The binder covers a mostly helical patch on a YdcF family protein from a Gammaproteobacteria bacterium, where aromatic and aliphatic side chains lie among several arginines. None of these binders was made or assayed, so every structure and every effect on binding is a computed prediction.

Target sequence: MAEFDAIVVLGAKLASDGSSTPALRRRARHGAALLNAGIAPVLILSGGQPVAGVSEAEAMFQIALGQSADPERILLESASRTTWENARLTAALLRKHGWRRVLLVSDAWHLPRAQIAFRAAGVDVQPSAPRAFEISTISHLRNVGRESLALPWYLMRVLTTRPPR

Starting binder, a 65-residue minibinder: SLSPPEKAIKIVLEFFRRNPKEIKELHEKVENTDDGSVEFTADDIAFIYIAAALGLILYEARKKL

The predicted pose of the binder on its target:
Amino acid sequence: MAEFDAIVVLGAKLASDGSSTPALRRRARHGAALLNAGIAPVLILSGGQPVAGVSEAEAMFQIALGQSADPERILLESASRTTWENARLTAALLRKHGWRRVLLVSDAWHLPRAQIAFRAAGVDVQPSAPRAFEISTISHLRNVGRESLALPWYLMRVLTTRPPR
Amino acid sequence: SLSPPEKAIKIVLEFFRRNPKEIKELHEKVENTDDGSVEFTADDIAFIYIAAALGLILYEARKKL
Repeated sequence: MAEFDAIVVLGAKLASDGSSTPALRRRARHGAALLNAGIAPVLILSGGQPVAGVSEAEAMFQIALGQSADPERILLESASRTTWENARLTAALLRKHGWRRVLLVSDAWHLPRAQIAFRAAGVDVQPSAPRAFEISTISHLRNVGRESLALPWYLMRVLTTRPPR
Repeated sequence: SLSPPEKAIKIVLEFFRRNPKEIKELHEKVENTDDGSVEFTADDIAFIYIAAALGLILYEARKKL
């Protein structure tokens, strides 16, 4: 029996010509490897911000196929524009299928904010991050710094959000 | 007359209402942290922490209603 019901991979910015970026490839390959290892029966690729007619989810799908992931086990969430929307739209998909044990894939510096968004959407997630050895120390510190400022903003958003009636 | 938690809620909501452009700009920056061109100014940082503190006050005040 698999430890998780689903693996959810959060997309990353596409290049201006719609081609994949190192972050997108890193995240998609990690999710595909987890699927292929049997960690969960399904892989959900979440990200919609299209560039040159290609959504992040669609770009990750091609990367996962290149990693020999079974396309029948892959679902796309391609309408989200933000991490908040990733969580809301993916939570709806997870609820529809009764999938409750979720492994959330993104880069390590992004996962704290992403976990806040998913838990606010009612999804209990466990984090999983790919290795990012190719990222320089300065780039890593800049990523951590930006996310550390984004985190209080997301917490404010959670604290001020009213439930639907 | 308004109770203390009702007064706190009114003050906090009025602060957010008065700053719609700054709120929109910060939402966009927060959602684009992966963009290497996104930089938070000292004013952005100050506003983020003020807004986070007010969000906590709102949350605590709503619990008392």

Two binder helices and the loop between them meet the target, mainly from its Arg146 to its Thr160, with Trp153 in the middle. Each candidate adds one or two swaps to the incumbent, the best design so far, and is compared with it.

What happens with E22R, which reverses the charge of the binder's Glu22, a first-helix residue with no stable target contact? Computed binding goes up sharply, and this candidate becomes the incumbent. Arg22 makes no lasting contact either, although the binder's Tyr49 now rests against target Leu149. The effect may be indirect, and the contacts do not explain its size.

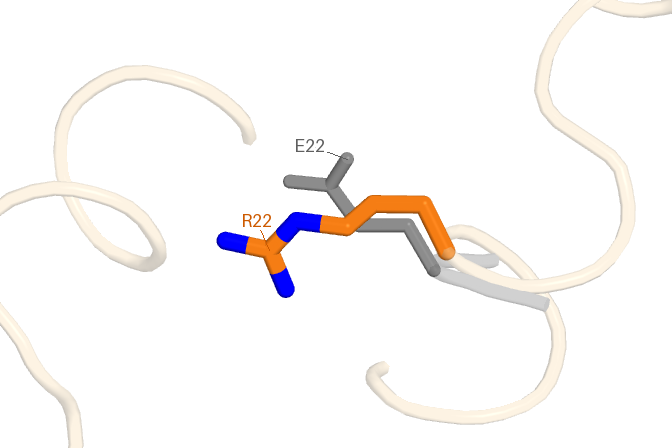
E22R is shown with the old side chain in gray and the new in orange; target residues, blue in the close-ups, are too distant to appear here. In every panel, a dashed line is a polar contact in that particular model; the discussion ignores those that don't recur across predictions.

How does F40Y/R62F fare, given that the binder's loop residue Phe40 lies against target Arg146 and Leu149, while its second-helix Arg62 hydrogen-bonds to the target's Thr160 backbone and touches Pro164? The pair is predicted to weaken binding greatly and is dropped. The binder sits differently, with Tyr40 on target Ile138 and Leu141, and Phe62 among Ile116, Arg119, Leu155 and Val158. Phenylalanine's side chain cannot donate the old hydrogen bond, but neither swap can be blamed separately.

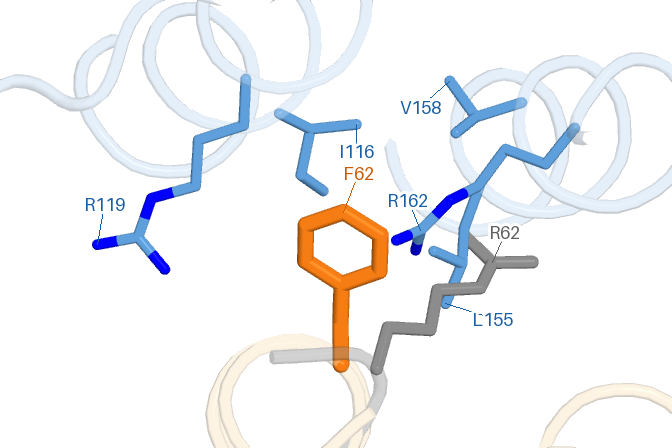
R62F is shown near target Ile116, Arg119, Leu155, Val158 and Arg162, with the old binder laid onto the new pose.

The binder's Ala52, in the second helix, nestles against target Pro152. What does A52E do? It is expected to reduce affinity severely, so alanine stays. No reliable bound arrangement emerges. Glutamate probably brings both too much bulk and an unpaired charge to a close, nonpolar contact.

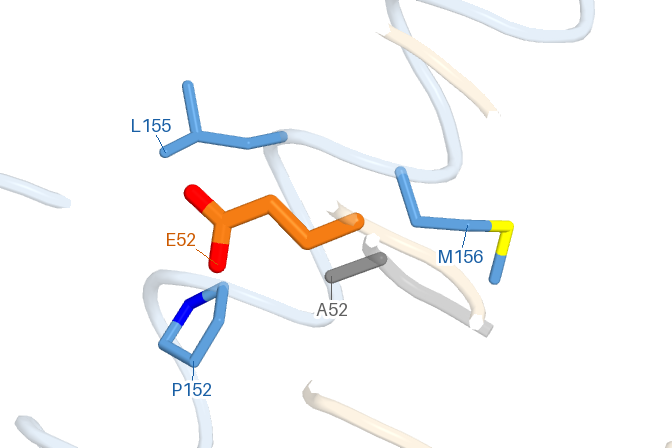
A52E is overlaid on the earlier pose beside target Pro152, Leu155 and Met156.

What about F40V alone, at the binder loop position that leans on target Arg146 and Leu149? Computed binding falls steeply, and Phe40 is retained. The candidate cannot be placed on the target with confidence. Valine is hydrophobic but short, so it may fail to reach the target or to support the loop as the ring does.

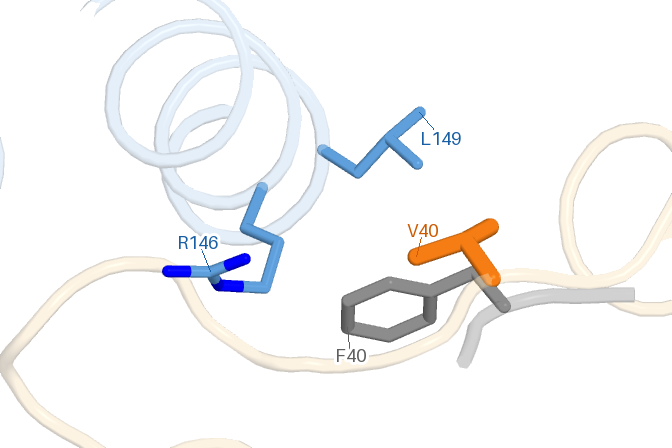
F40V is overlaid on the earlier pose near target Arg146 and Leu149.

Late in the second helix, the binder's Tyr59 contacts target Leu159 and Arg162. Where does Y59D lead? It is predicted to weaken binding substantially and is discarded. Its position on the target is uncertain. Aspartate could in principle pair with the arginine, but it offers little surface to the leucine and favors helices poorly, and those costs may dominate.

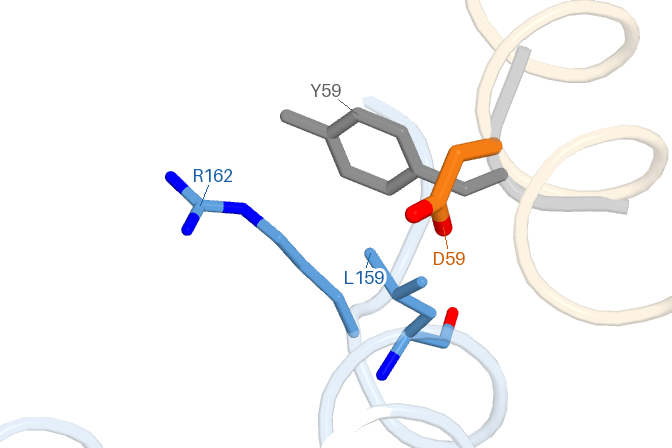
Y59D is overlaid on the earlier pose near target Leu159 and Arg162.

What follows from F47M, where the binder's second-helix Phe47 presses against target Trp153? Computed binding drops a long way, leaving the incumbent in place. Met47 has no persistent target contact. The binder's Phe16 also loses target Thr160, and its Tyr49 loses Leu149 and Pro152. A rigid ring seems to seat the binder against the tryptophan in a way that a flexible chain does not.

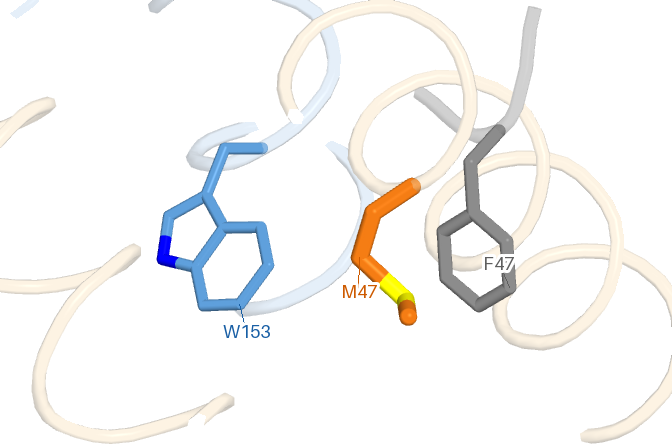
F47M is shown with target Trp153.

In the first helix, the binder's His27 hydrogen-bonds to target Trp153 and lies against both it and Arg157. How does H27Y compare? It is expected to reduce affinity markedly and is not kept. Tyr27 still touches both residues, but the hydrogen bond is gone. Tyrosine's polar group sits farther from the backbone, probably out of position for that bond.

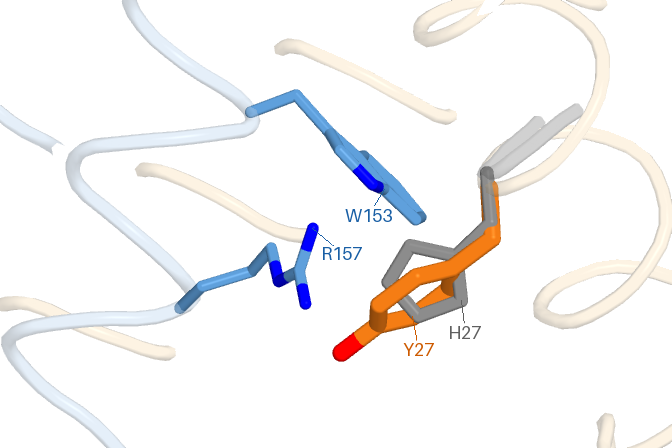
H27Y is shown with target Trp153 and Arg157.

The binder's first-helix Glu31 forms salt bridges with target Arg113 and Arg157, hydrogen-bonds to Tyr154 and the Thr83 backbone, and touches Thr82. Its second-helix Leu56 meets target Leu159. What does E31R/L56W bring? Computed binding goes down heavily, and both swaps are rejected. No trustworthy pose is found. Arg31 would face two like charges and Trp56 might crowd its neighbors, so either could be responsible.

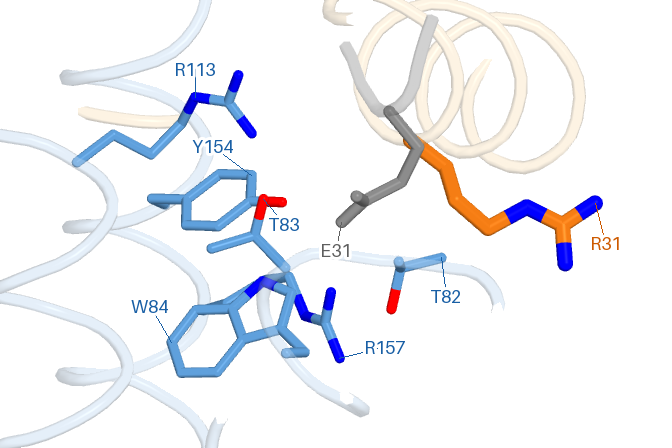
E31R is shown with target Thr82, Thr83, Trp84, Arg113, Tyr154 and Arg157.

What is the effect of F47V/Y49I on the binder's second helix, where Phe47 meets target Trp153 and Tyr49 meets Leu149 and Pro152? The combination is predicted to weaken binding considerably, so both rings stay. Val47 only grazes the tryptophan, and Ile49 holds no contact. The binder's Phe16 leaves target Met156 and Thr160, and its His27 loses the bond to Trp153. The shorter side chains likely loosen the whole face, though their shares cannot be separated.

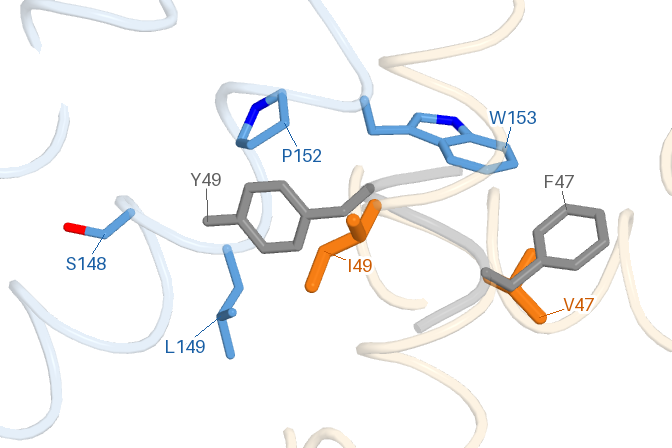
Y49I and F47V are shown with target Ser148, Leu149, Pro152 and Trp153.

How does the binder respond to F40M/L56R, which replaces Phe40, beside target Arg146 and Leu149, and Leu56, beside target Leu159? A large fall in affinity is expected, and the incumbent stands. The bound placement is unreliable. Methionine lacks the flat ring, while arginine puts a charge against a leucine and near the target's own arginines. Either is a plausible cause.

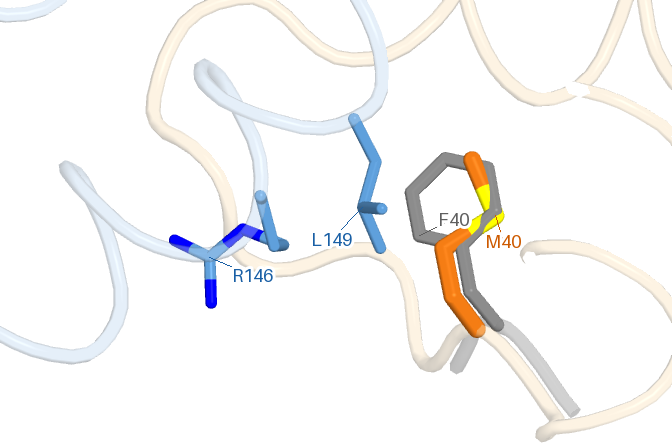
F40M is overlaid on the earlier pose near target Arg146 and Leu149.

And H27N, at the binder histidine that hydrogen-bonds to target Trp153 and touches Arg157? This swap is predicted to strengthen binding and joins E22R in the incumbent. Asn27 keeps its bond and packing with Trp153 but no longer rests on Arg157. The binder's Val30 gains packing and a backbone hydrogen bond with target Arg113, while its Tyr49 and Ala52 lose their contacts and its Arg62 nears the like-charged target Arg162. Asparagine may preserve the bond with less bulk, although these mixed changes leave the reason uncertain.

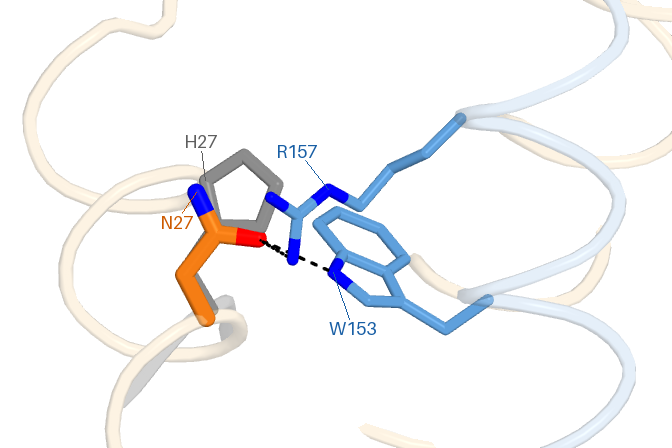
H27N is shown with target Trp153 and Arg157.

The binder's first-helix Val30 now sits among target Arg113, Ala150, Trp153 and Tyr154, with its backbone bonded to the arginine. What comes of V30Y? Computed binding declines sharply, and valine remains. The candidate has no dependable pose. With so many neighbors around the valine, there is probably no room for a tyrosine ring.

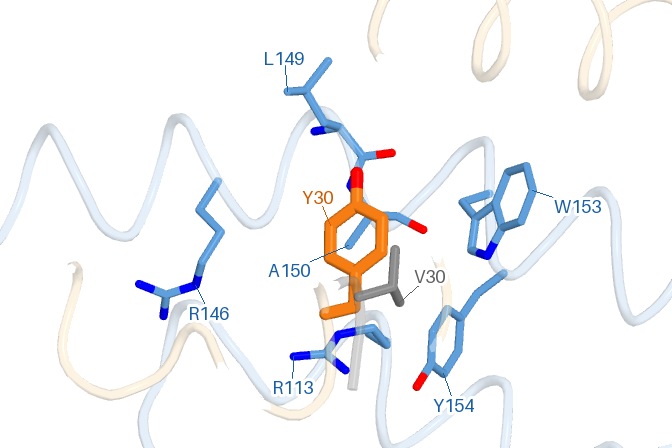
V30Y is shown with target Arg113, Arg146, Leu149, Ala150, Trp153 and Tyr154.

What does D34F do to the binder's loop, where Asp34 forms a salt bridge with target Arg27? It is expected to reduce affinity greatly and is set aside. No convincing complex is modelled. Phenylalanine cannot make the salt bridge, and it may also disturb the loop's shape, since aspartate often stabilizes turns.

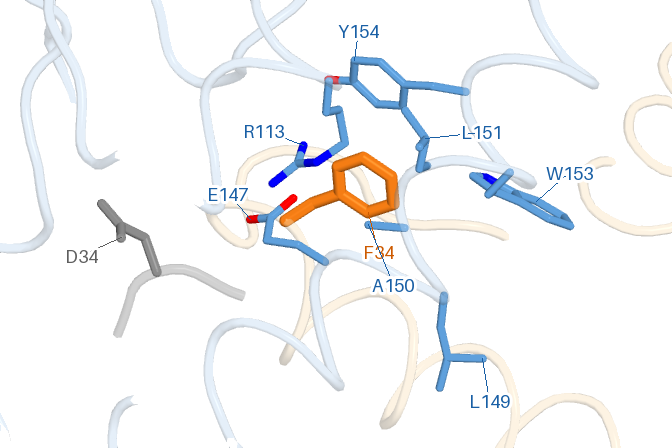
D34F is overlaid on the earlier pose near target Arg113, Glu147, Leu149, Ala150, Leu151, Trp153 and Tyr154.

The binder's Asn27 hydrogen-bonds to target Trp153 and lies against it, while its Arg62 bonds to the target's Thr160 backbone and touches Arg162. How does N27E/R62S turn out? Computed binding goes down by a wide margin, so neither swap is adopted. Glu27 keeps the hydrogen bond and pairs with target Arg157, but the binder's Glu31 loses its own salt bridge to that arginine. Ser62 makes no stable contact, and the binder's Val30 and Ala51 lose packing on target Arg113 and Trp153, respectively. Competition between the glutamates or the loss of Arg62's reach could account for the result.

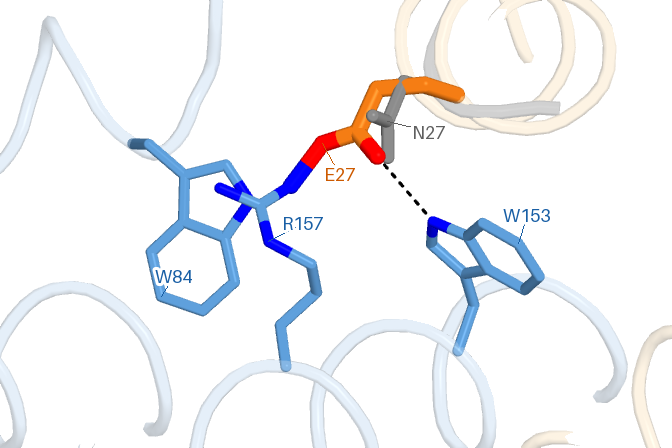
N27E is shown with target Trp84, Trp153 and Arg157.

What about L56I, which exchanges the binder leucine facing target Leu159 for its isomer? Computed binding is essentially unchanged, and the incumbent keeps Leu56. Ile56 touches the same target leucine, suggesting that this contact accepts either aliphatic shape.

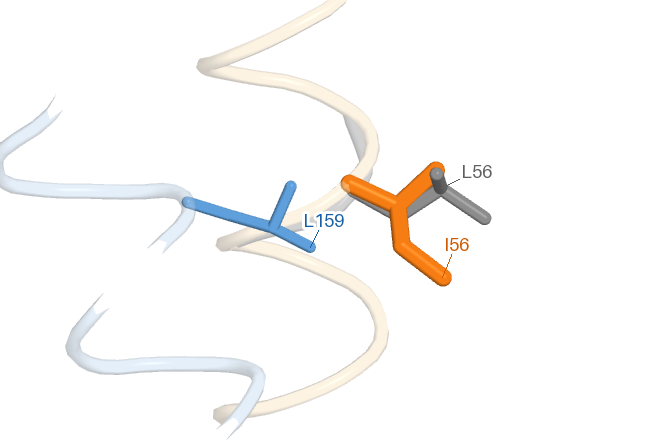
L56I is shown with target Leu159.

The binder's first-helix Pro20 has no regular target contact. Its loop residue Thr33 hydrogen-bonds to target Arg113 and Glu147, and both touches Arg146 and bonds to it through the backbone. What results from P20R/T33I? The pair is expected to enhance affinity, and both swaps are carried forward. Arg20 stays clear of the target, and Ile33 keeps only the packing on Arg146. The binder's Tyr49 and Ala52 regain target Pro152, and Tyr49 bonds to the Ser148 backbone. Meanwhile, the binder's Val30 loses target Arg113, and its Glu31 loses the Thr83 bond. Better seating of the second helix may outweigh the lost hydrogen bonds, but neither swap can be credited alone.

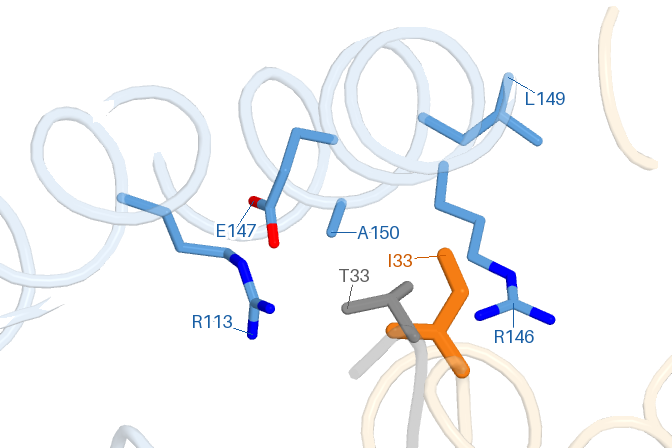
T33I is shown with target Arg113, Arg146, Glu147, Leu149 and Ala150.

How does E31L/G36P fare, when the binder's Glu31 touches target Thr82, bonds to Tyr154 and pairs with Arg157, and its loop residue Gly36 just brushes target Lys13 and Arg146? It is predicted to weaken binding drastically and is not retained. Leu31 keeps only Thr82, and Pro36 rests on Lys13. The binder's Ile33 gains target Ala150 and its Asp35 backbone bonds to Arg146, but its Asp34 approaches the like-charged Glu147 and its Phe16 loses Met156. Losing the glutamate's polar contacts is a likely cost, though proline may also distort the loop.

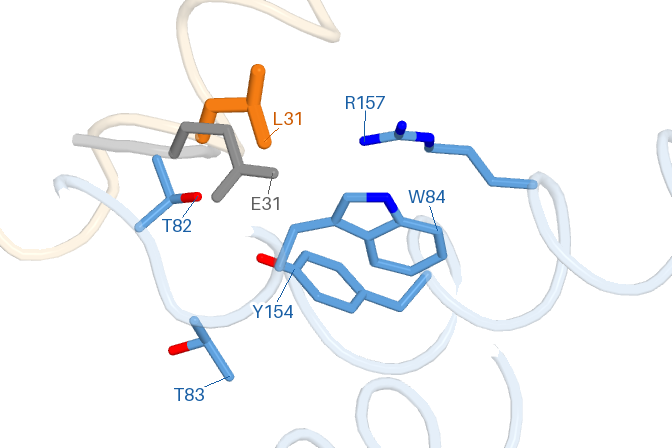
E31L is shown with target Thr82, Thr83, Trp84, Tyr154 and Arg157.

The best design overall carries P20R/E22R/H27N/T33I. It is predicted to bind far more strongly than the starting binder, and its interface is modelled with confidence.

Final binder: SLSPPEKAIKIVLEFFRRNRKRIKELNEKVENIDDGSVEFTADDIAFIYIAAALGLILYEARKKL

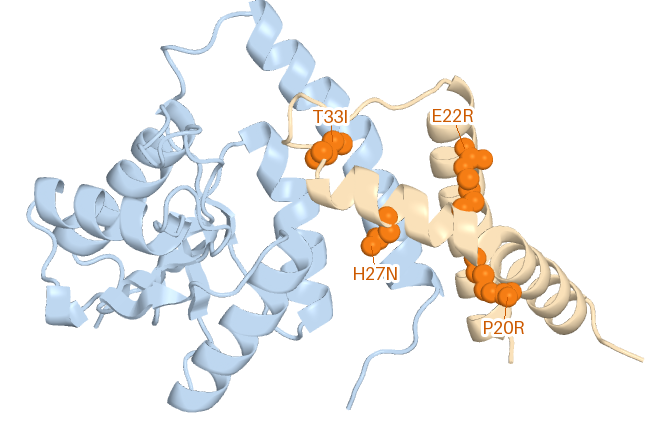
The final complex is shown with the target in pale blue, the binder in pale orange and the side chains that differ from the start as orange spheres.

The predictions favor a binder that surrounds target Trp153 with hydrophobic side chains, here Ile23, Leu26, Val30, Phe47 and Ile48. Binder position 47 does best with its ring, and position 30 with compact valine. A small, neutral hydrogen-bonding residue suits position 27, where asparagine ends up bonded to target Trp153 and Arg157. Glutamate at binder position 31 complements target Tyr154 and Arg157, although both replacements for it came with a second swap.

Along the rest of the patch, the predictions favor the binder's Phe40 on target Leu149, Tyr49 and small Ala52 on Pro152, and Tyr59 with leucine or isoleucine at 56 on Leu159. Its Arg62 reaches the target's Thr160 backbone, and its Asp34 fares better than phenylalanine. Arginine at binder position 22 is favored without a direct contact, while Arg20 and Ile33 are supported only as a pair. The changes to avoid, on these predictions, are charges at close nonpolar contacts, large rings at binder positions 27 and 30, and smaller or more flexible replacements for the contacting aromatics.